# Substitutions in a minibinder against QueD

The starting design is a 67-residue minibinder modelled against 6-carboxytetrahydropterin synthase QueD from Chromatiaceae.

Target: MTDKLFYFANATFHAARQLPNLPDGHPARRRHGHSFTARLRAQLPADWAQFAGAATGQLSAALTEQVAALNYCDLNEIMPLPNDAALAMWLRERLALPGLVQLGVDSTADQGAVVSERGEIELWRRWRFEAAHRCQTFRLGINADECTVMVLK

Starting design: QDILKEALLEMVEEYFGDIDELELEYDPNELYVRLKDGKIIKVKIIRDEDDDDDNVFFRRIKIIEVD

Co-folded model of the target and the binder:
């Protein structure tokens, strides 16, 4: 019996959404679909499952049950602004898992959001490129001393 | 062309929706976002050098409520 034992689960669902908060012309303002992946990490109580292998399967089934409410849905009918963070928070509340460390929702392989047990939100994004393309894009970001984001008033 | 700045802007806008202004203060990795209802949110940009490699560029931002 070692120090920490983390359990992981994921489940997929397919759904449509619109994100009307995005700037005019952004394609995601229109109805679009994703194959989402929900992911979680938890420190389950010792008696939550019979043994560690059973815990993984039972955890996966619990997550799958909760994402079923979102599967084949128009997410805007379920919540007002169904971005990845909102989906992660929605699932966290419904799952109510003891020992949850974090729950994430990926809308693609390269972007998503994670919410902690305490409701702290992180957004993430990954860029994939060939080495030559990587140098061009990466140098522009690296050569800037500061990360500045500007939005129209 | 600042493709990284555009990507970070998209990440911020995806979550906040109703952004009025983003302002850099004393820490270049911490931004303040004014929502259109006047609420101010702090955003911390997390750069994890261990996640970057030859073919992948990865960034996270952490949302910190000021209120």
């Amino acid at each position: 019996m070692t120090d920490k034992l983390f359990y992981f689960a994921n489940a997929t669902f397919h759904a449509a959404r619109q994100l009307p908060n995005l700037p005019d012309g952004h394609p995601a303002r229109r109805r679009h679909g994703h194959s989402f992946t929900a992911r979680l990490r938890a420190q389950l109580p010792a008696d939550w499952a019979q043994f560690a292998g059973a815990a993984t399967g039972q955890l996966s089934a619990a997550l799958t049950e909760q994402v079923a409410a979102l599967n084949y849905c128009d997410l805007n009918e379920i919540m007002p602004l169904p971005n990845d963070a909102a989906l992660a928070m929605w699932l966290r509340e419904r799952l109510a898992l003891p020992g949850l460390v974090q729950l994430g929702v990926d809308s693609t392989a390269d972007q998503g959001a994670v919410v902690s047990e305490r409701g702290e939100i992180e957004l993430w994004r990954r860029w994939r490129f060939e080495a030559a393309h990587r140098c061009q894009t990466f140098r522009l970001g690296i050569n800037a001393d500061e990360c500045t984001v500007m939005v129209l008033k | 062309q600042d493709i990284l700045k555009e990507a970070l802007l998209e990440m911020v806008e995806e979550y906040f929706g109703d952004i009025d202004e983003l302002e850099l203060e004393y820490d270049p990795n911490e931004l303040y976002v004014r929502l259109k209802d006047g609420k101010i949110i702090k955003v911390k940009i997390i750069r994890d050098e261990d996640d970057d490699d030859d073919n992948v560029f990865f960034r996270r931002i952490k949302i910190i409520e000021v209120d």

The binder's third strand pairs, backbone to backbone, with the target strand from Ile121 to Phe129. Its first helix lies alongside, covering target Leu123 and Trp127. All structures and effects here come from comparing computed models, and none is measured. Each variant is judged against the parent, the best design up to that point.

## p.Leu24Arg

Binder Leu24 sits in a loop with no stable target contact. The substitution seems inconsequential for predicted binding. Arginine finds no partner either, although the pose moves and binder Tyr15 leaves target Ile121.

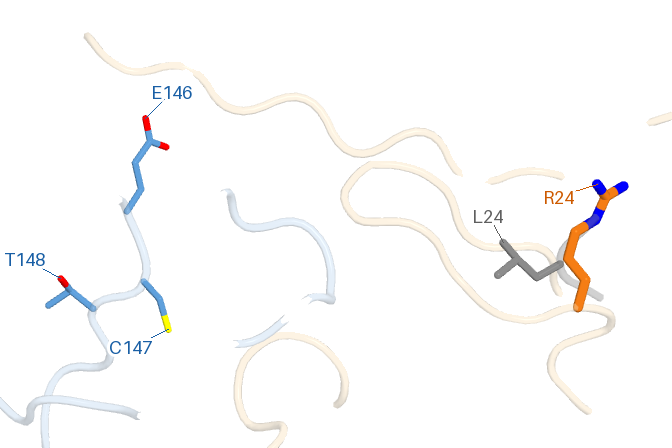
p.Leu24Arg near target Glu146, Cys147 and Thr148, with the old side chain gray, the new one orange and target residues blue. Each close-up shows one of several predicted models, with close polar atoms joined by dashes; a bond that most other predictions lack is treated as absent in the text.

## p.Gly17Gln + p.Phe58Leu

Loop residue Gly17 grazes target Asn21, while Phe58, on the third strand, rests against target Trp124 and Arg126. In a word, the prediction is worse. No reliable pose emerges. Either a smaller packing surface at 58 or lost glycine flexibility could be responsible.

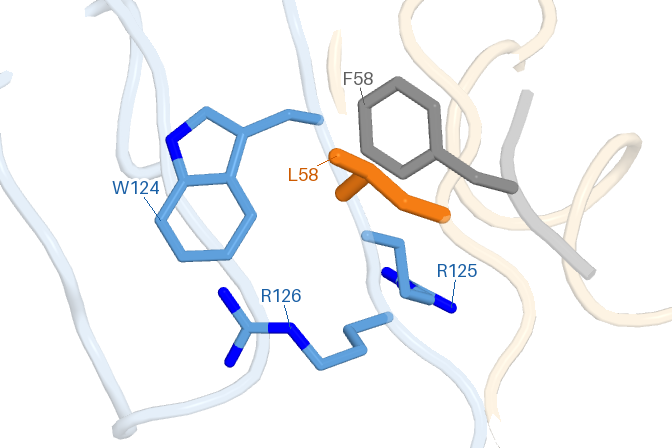
p.Phe58Leu with target Trp124, Arg125 and Arg126.

## p.Ala7Met + p.Asn55Leu

Helix residue Ala7 touches target Trp127, and Asn55 pairs with the backbone of target Phe129. Incorporating both is expected to leave affinity about the same. Both contacts survive a change in pose, and Leu55 also reaches target Arg134. The backbone bond probably has little need for asparagine itself.

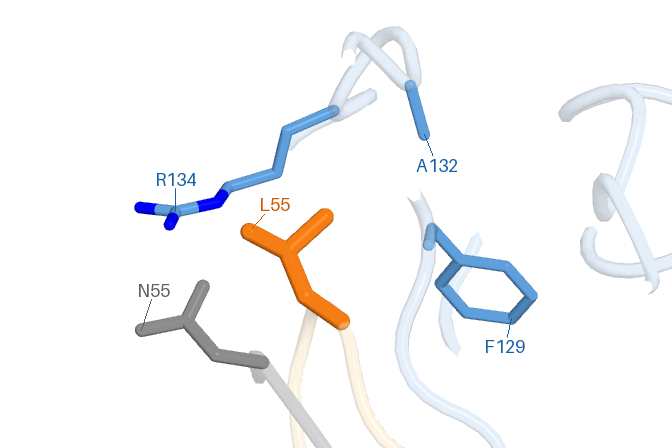
p.Asn55Leu with target Phe129, Ala132 and Arg134, the old binder overlaid on the new pose.

## p.Leu31Met + p.Arg60Leu

Leu31, on the first strand, brushes target Val149. Arg60 forms a salt bridge with target Glu122 and lies against target Trp124. If both substitutions are introduced, binding is predicted to weaken. The binder's placement becomes uncertain. Losing the salt bridge is a plausible cause, though Met31 may contribute.

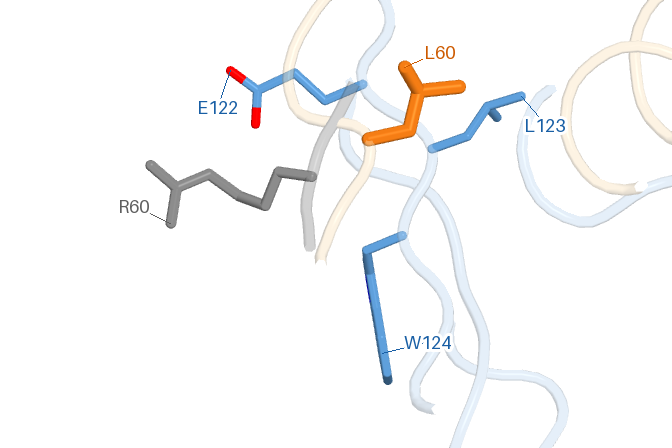
p.Arg60Leu with target Glu122, Leu123 and Trp124.

## p.Tyr15Asn + p.Pro28Glu

Helix residue Tyr15 nestles against target Ala85, Ile121 and Leu123, while loop residue Pro28 just reaches target Cys147. This variant versus the parent: weaker in the model. It has no dependable pose. Small, polar asparagine probably covers that hydrophobic patch poorly, but the pair does not isolate it.

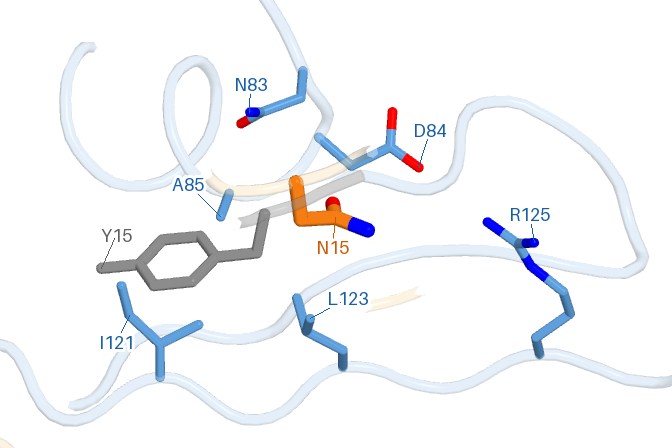
p.Tyr15Asn with target Asn83, Ala85, Ile121 and Leu123.

## p.Lys62Glu

Lys62, on the third strand, lies against target Glu120 and Glu122. Placed in the parent, the substitution seems unfavorable to predicted binding. The model cannot place the binder with confidence, probably because a negative charge now faces two acidic side chains.

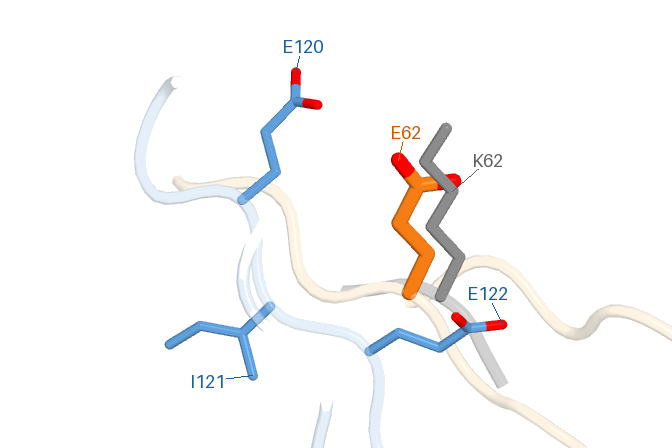
p.Lys62Glu with target Glu120, Ile121 and Glu122.

## p.Leu9Glu

Helix residue Leu9 makes no consistent target contact. Summed up in a word, the computed result is worse. There is no trustworthy pose, and the contacts do not explain why. Leucine may support the binder's own fold.

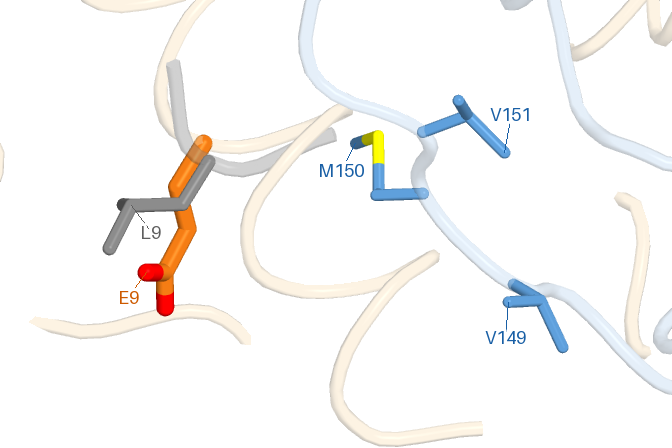
p.Leu9Glu near target Val149, Met150 and Val151.

## p.Tyr15Ile

Here Tyr15, against target Ala85, Ile121 and Leu123, changes alone. Incorporating isoleucine is predicted to reduce affinity. No convincing pose remains. Hydrophobicity alone appears insufficient, so tyrosine's reach, ring or hydroxyl may matter.

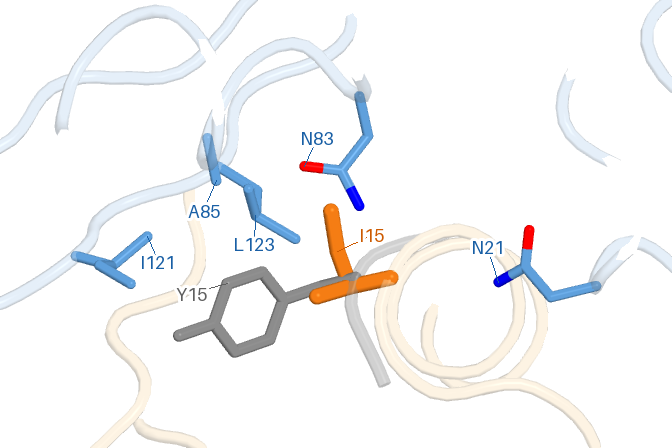
p.Tyr15Ile with target Asn83, Ala85, Ile121 and Leu123.

## p.Leu22Val + p.Pro28Glu

Both positions are in loops: Leu22 has no lasting target contact, and Pro28 skims target Cys147. If both are substituted, modelled binding stays about the same. The pose moves, and neither new residue holds on to the target. Glu28 being tolerated here points toward Asn15 as the problem in the earlier pair.

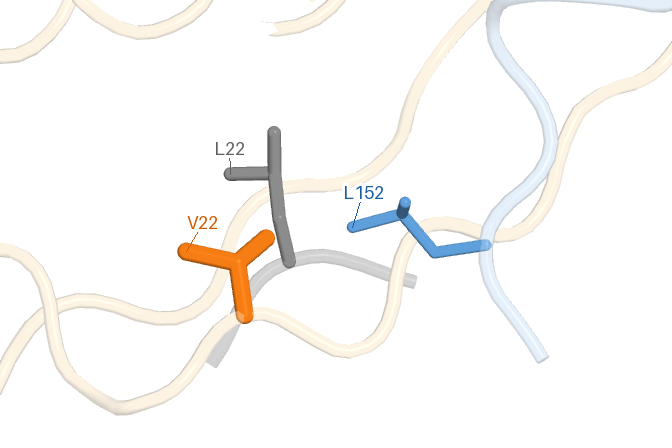
p.Leu22Val near target Leu152, the old binder overlaid on the new pose.

## p.Leu9Val

Leu9, without a regular target partner, now changes to another hydrophobic residue. Valine versus the parent: predicted weaker. The pose is again unreliable. Valine and glutamate could both support the binder's internal packing less well than leucine, though interface contacts cannot confirm this.

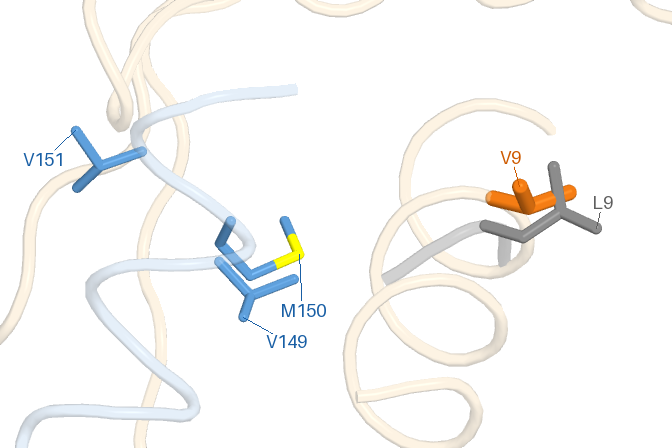
p.Leu9Val near target Val149, Met150 and Val151.

## p.Asp50Tyr

Asp50, on the second strand, has no stable target contact. In the parent, tyrosine seems strongly favorable to predicted binding. Tyr50 settles against target Phe138 and the pose adjusts, with binder Asn55 now packing against target Phe129 and binder Val56 against target Arg128. An aromatic ring likely suits this hydrophobic spot better than a carboxylate. This variant becomes the parent.

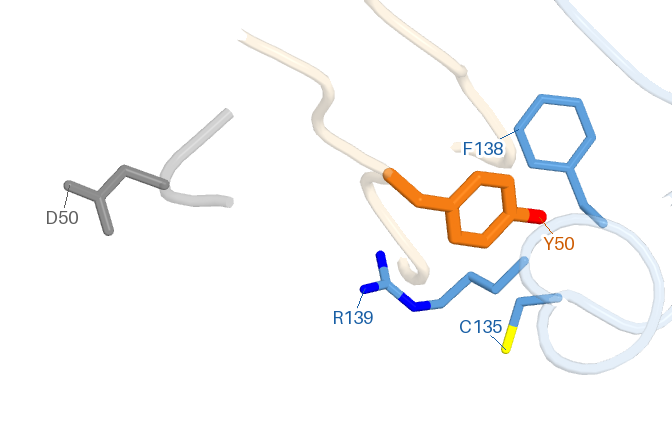
p.Asp50Tyr with target Cys135, Phe138 and Arg139, the old binder overlaid on the new pose.

## p.Glu13Gln

Helix residue Glu13 leans on target Pro23. In a word, the prediction is neutral. Glutamine keeps that contact, suggesting the charge is dispensable. Binder Asp52 gains a salt bridge to target Arg134 and binder Asn55 reaches target Ala131, without a clear benefit.

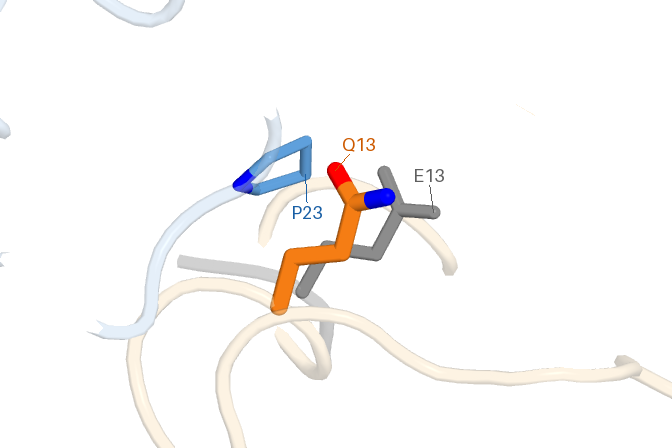
p.Glu13Gln with target Pro23.

## p.Tyr15Phe + p.Arg60Phe

In this parent, Tyr15 contacts target Leu123 and Asn83, with a backbone hydrogen bond to the latter. Arg60 still engages target Glu122 and Trp124. Incorporating both phenylalanines is expected to reduce affinity sharply. No credible pose is found. The pair removes a hydroxyl and a salt bridge together, and either loss could matter.

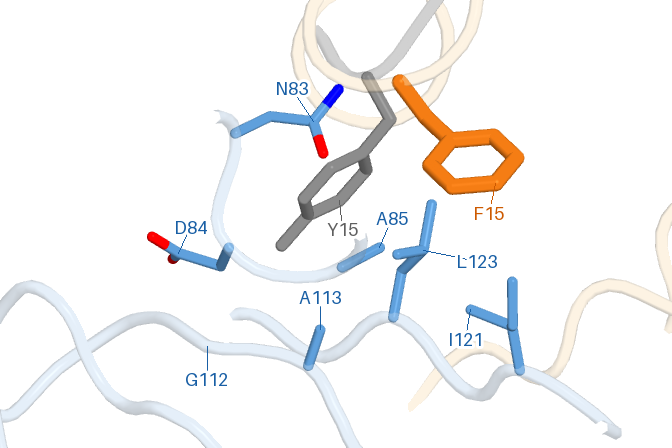
p.Tyr15Phe with target Asn83, Ala85, Ile121 and Leu123.

## p.Tyr50His + p.Lys62Met

Tyr50 rests on target Phe138, while Lys62 contacts target Glu122 and forms a salt bridge with target Glu120. If both are replaced, binding is predicted to weaken. His50 touches target Met150 instead, and Met62 keeps only target Glu122. The binder helix also loses its packing against target Trp127 and its salt bridge to target Arg125. Lost aromatic packing and lost charge are both plausible causes.

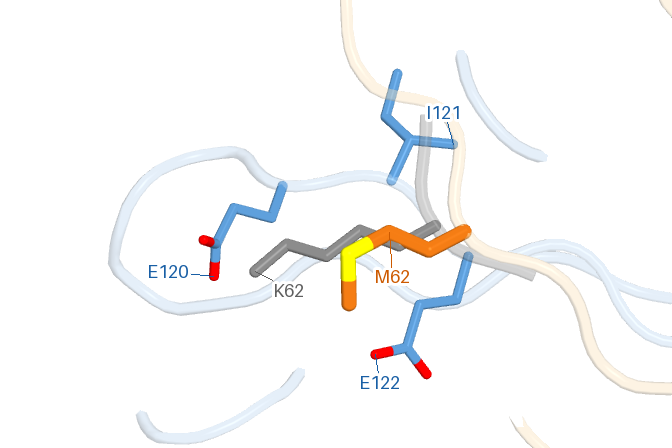
p.Lys62Met with target Glu120, Ile121 and Glu122.

## p.Gln1Phe + p.Phe57Arg

Terminal Gln1 grazes target Cys147. Phe57 pairs with the backbone of target Trp127 and packs against that residue and target Phe138. This variant versus the parent: computed to be weaker. Phe1 finds no partner, and Arg57 keeps only the backbone bond. In the altered pose, binder Val56 meets target Trp127, but the helix leaves it, and binder Asn55 unpairs from target Phe129. A charge probably fits this aromatic cluster poorly.

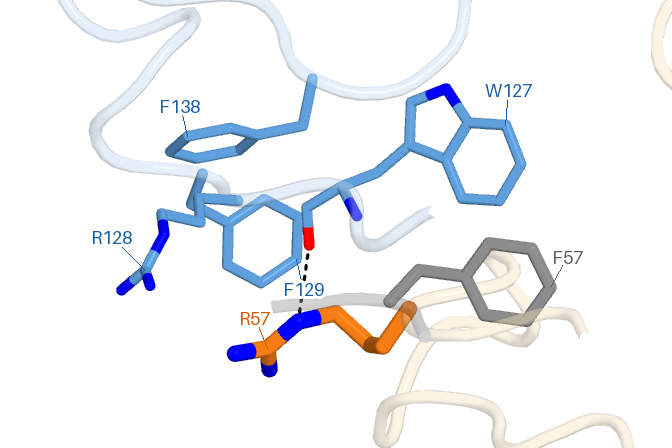
p.Phe57Arg with target Trp127, Phe129 and Phe138.

## p.Val56Pro + p.Phe57Lys

Val56 lies against target Arg126 and Arg128, next to Phe57 and its contacts with target Trp127 and Phe138. The pair seems unfavorable to predicted binding. Pro56 moves onto target Trp127, and Lys57 retains only its backbone bond. Again the pose changes, the helix leaves target Trp127 and the pairing with target Phe129 breaks. The repeated pattern implicates losing Phe57, though proline may also distort the strand.

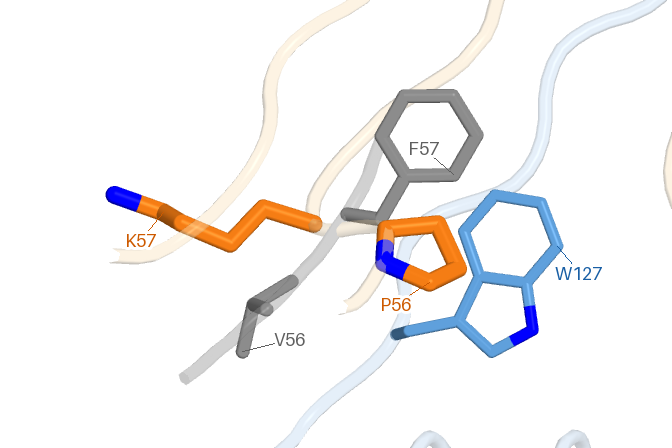
p.Val56Pro + p.Phe57Lys with target Trp127, the old binder overlaid on the new pose.

## p.Asp48Ala

Asp48, on the second strand, has no persistent target contact. In brief, the prediction is far worse. The binder has no reliable placement, which the contacts leave unexplained. Aspartate might help shape the binder's adjoining loop.

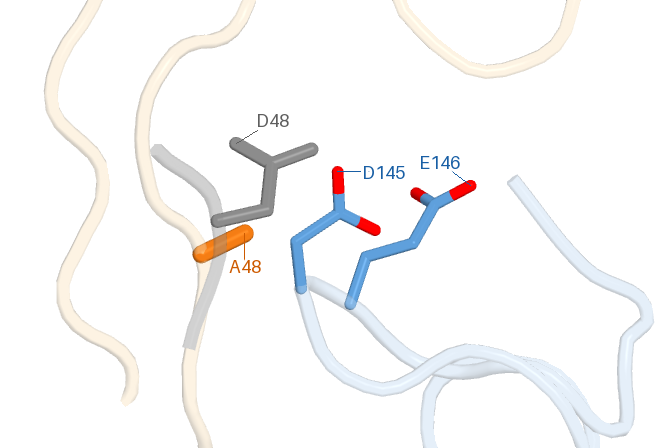
p.Asp48Ala near target Asp145 and Glu146.

## p.Gln1Gly + p.Asp18Glu

Gln1 brushes target Cys147, and loop residue Asp18 makes a backbone-to-backbone hydrogen bond with target Asn21. Incorporating both substitutions is predicted to boost affinity. Gly1 has no steady partner, Glu18 only skims target Asn21, and binder Val56 leaves target Arg128. These contacts do not explain the gain, and neither substitution can be credited alone. Both are carried forward.

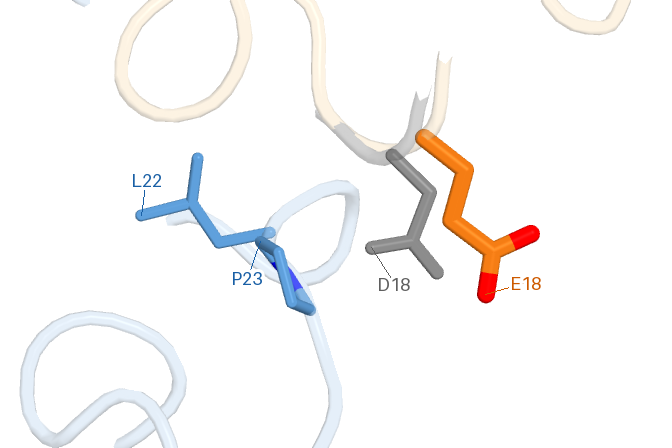
p.Asp18Glu near target Leu22 and Pro23.

## The final design and what the target wants

The best design carries p.Gln1Gly + p.Asp18Glu + p.Asp50Tyr. Its interface is modelled with confidence, and its predicted binding is far better than that of the start.

Final design: GDILKEALLEMVEEYFGEIDELELEYDPNELYVRLKDGKIIKVKIIRDEYDDDDNVFFRRIKIIEVD

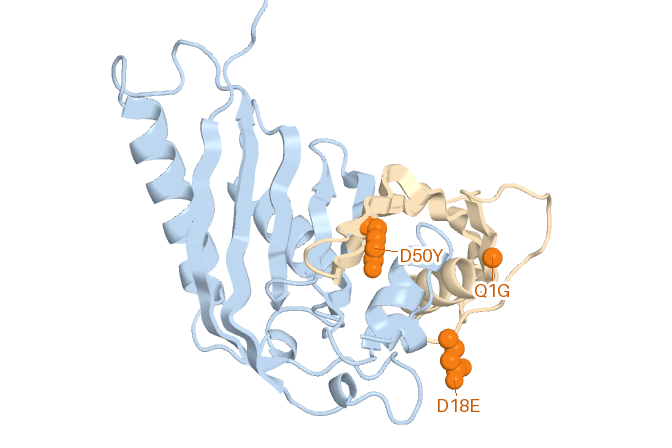
The final complex, with the target pale blue, the binder pale orange and side chains that differ from the start as orange spheres.

The predictions favor a binder strand paired with the target from Ile121 to Phe129, flanked by a helix whose Ala7, Met11 and Tyr15 cover target Trp127 and Leu123. Tyrosine is preferred at 15. Positive charge at binder positions 60 and 62 suits target Glu122 and Glu120, and Phe57 and Phe58 suit target Trp127 and Trp124, although the evidence at 57, 58 and 60 comes from paired substitutions. Tyrosine at binder position 50 gives the large predicted gain, but its contact with target Phe138 is not among the final model's main ones.

The models argue against an acid at binder position 62, a positive charge at 57, and asparagine or isoleucine at 15. They also favor keeping binder Leu9 and Asp48, even though neither holds a steady contact with the target.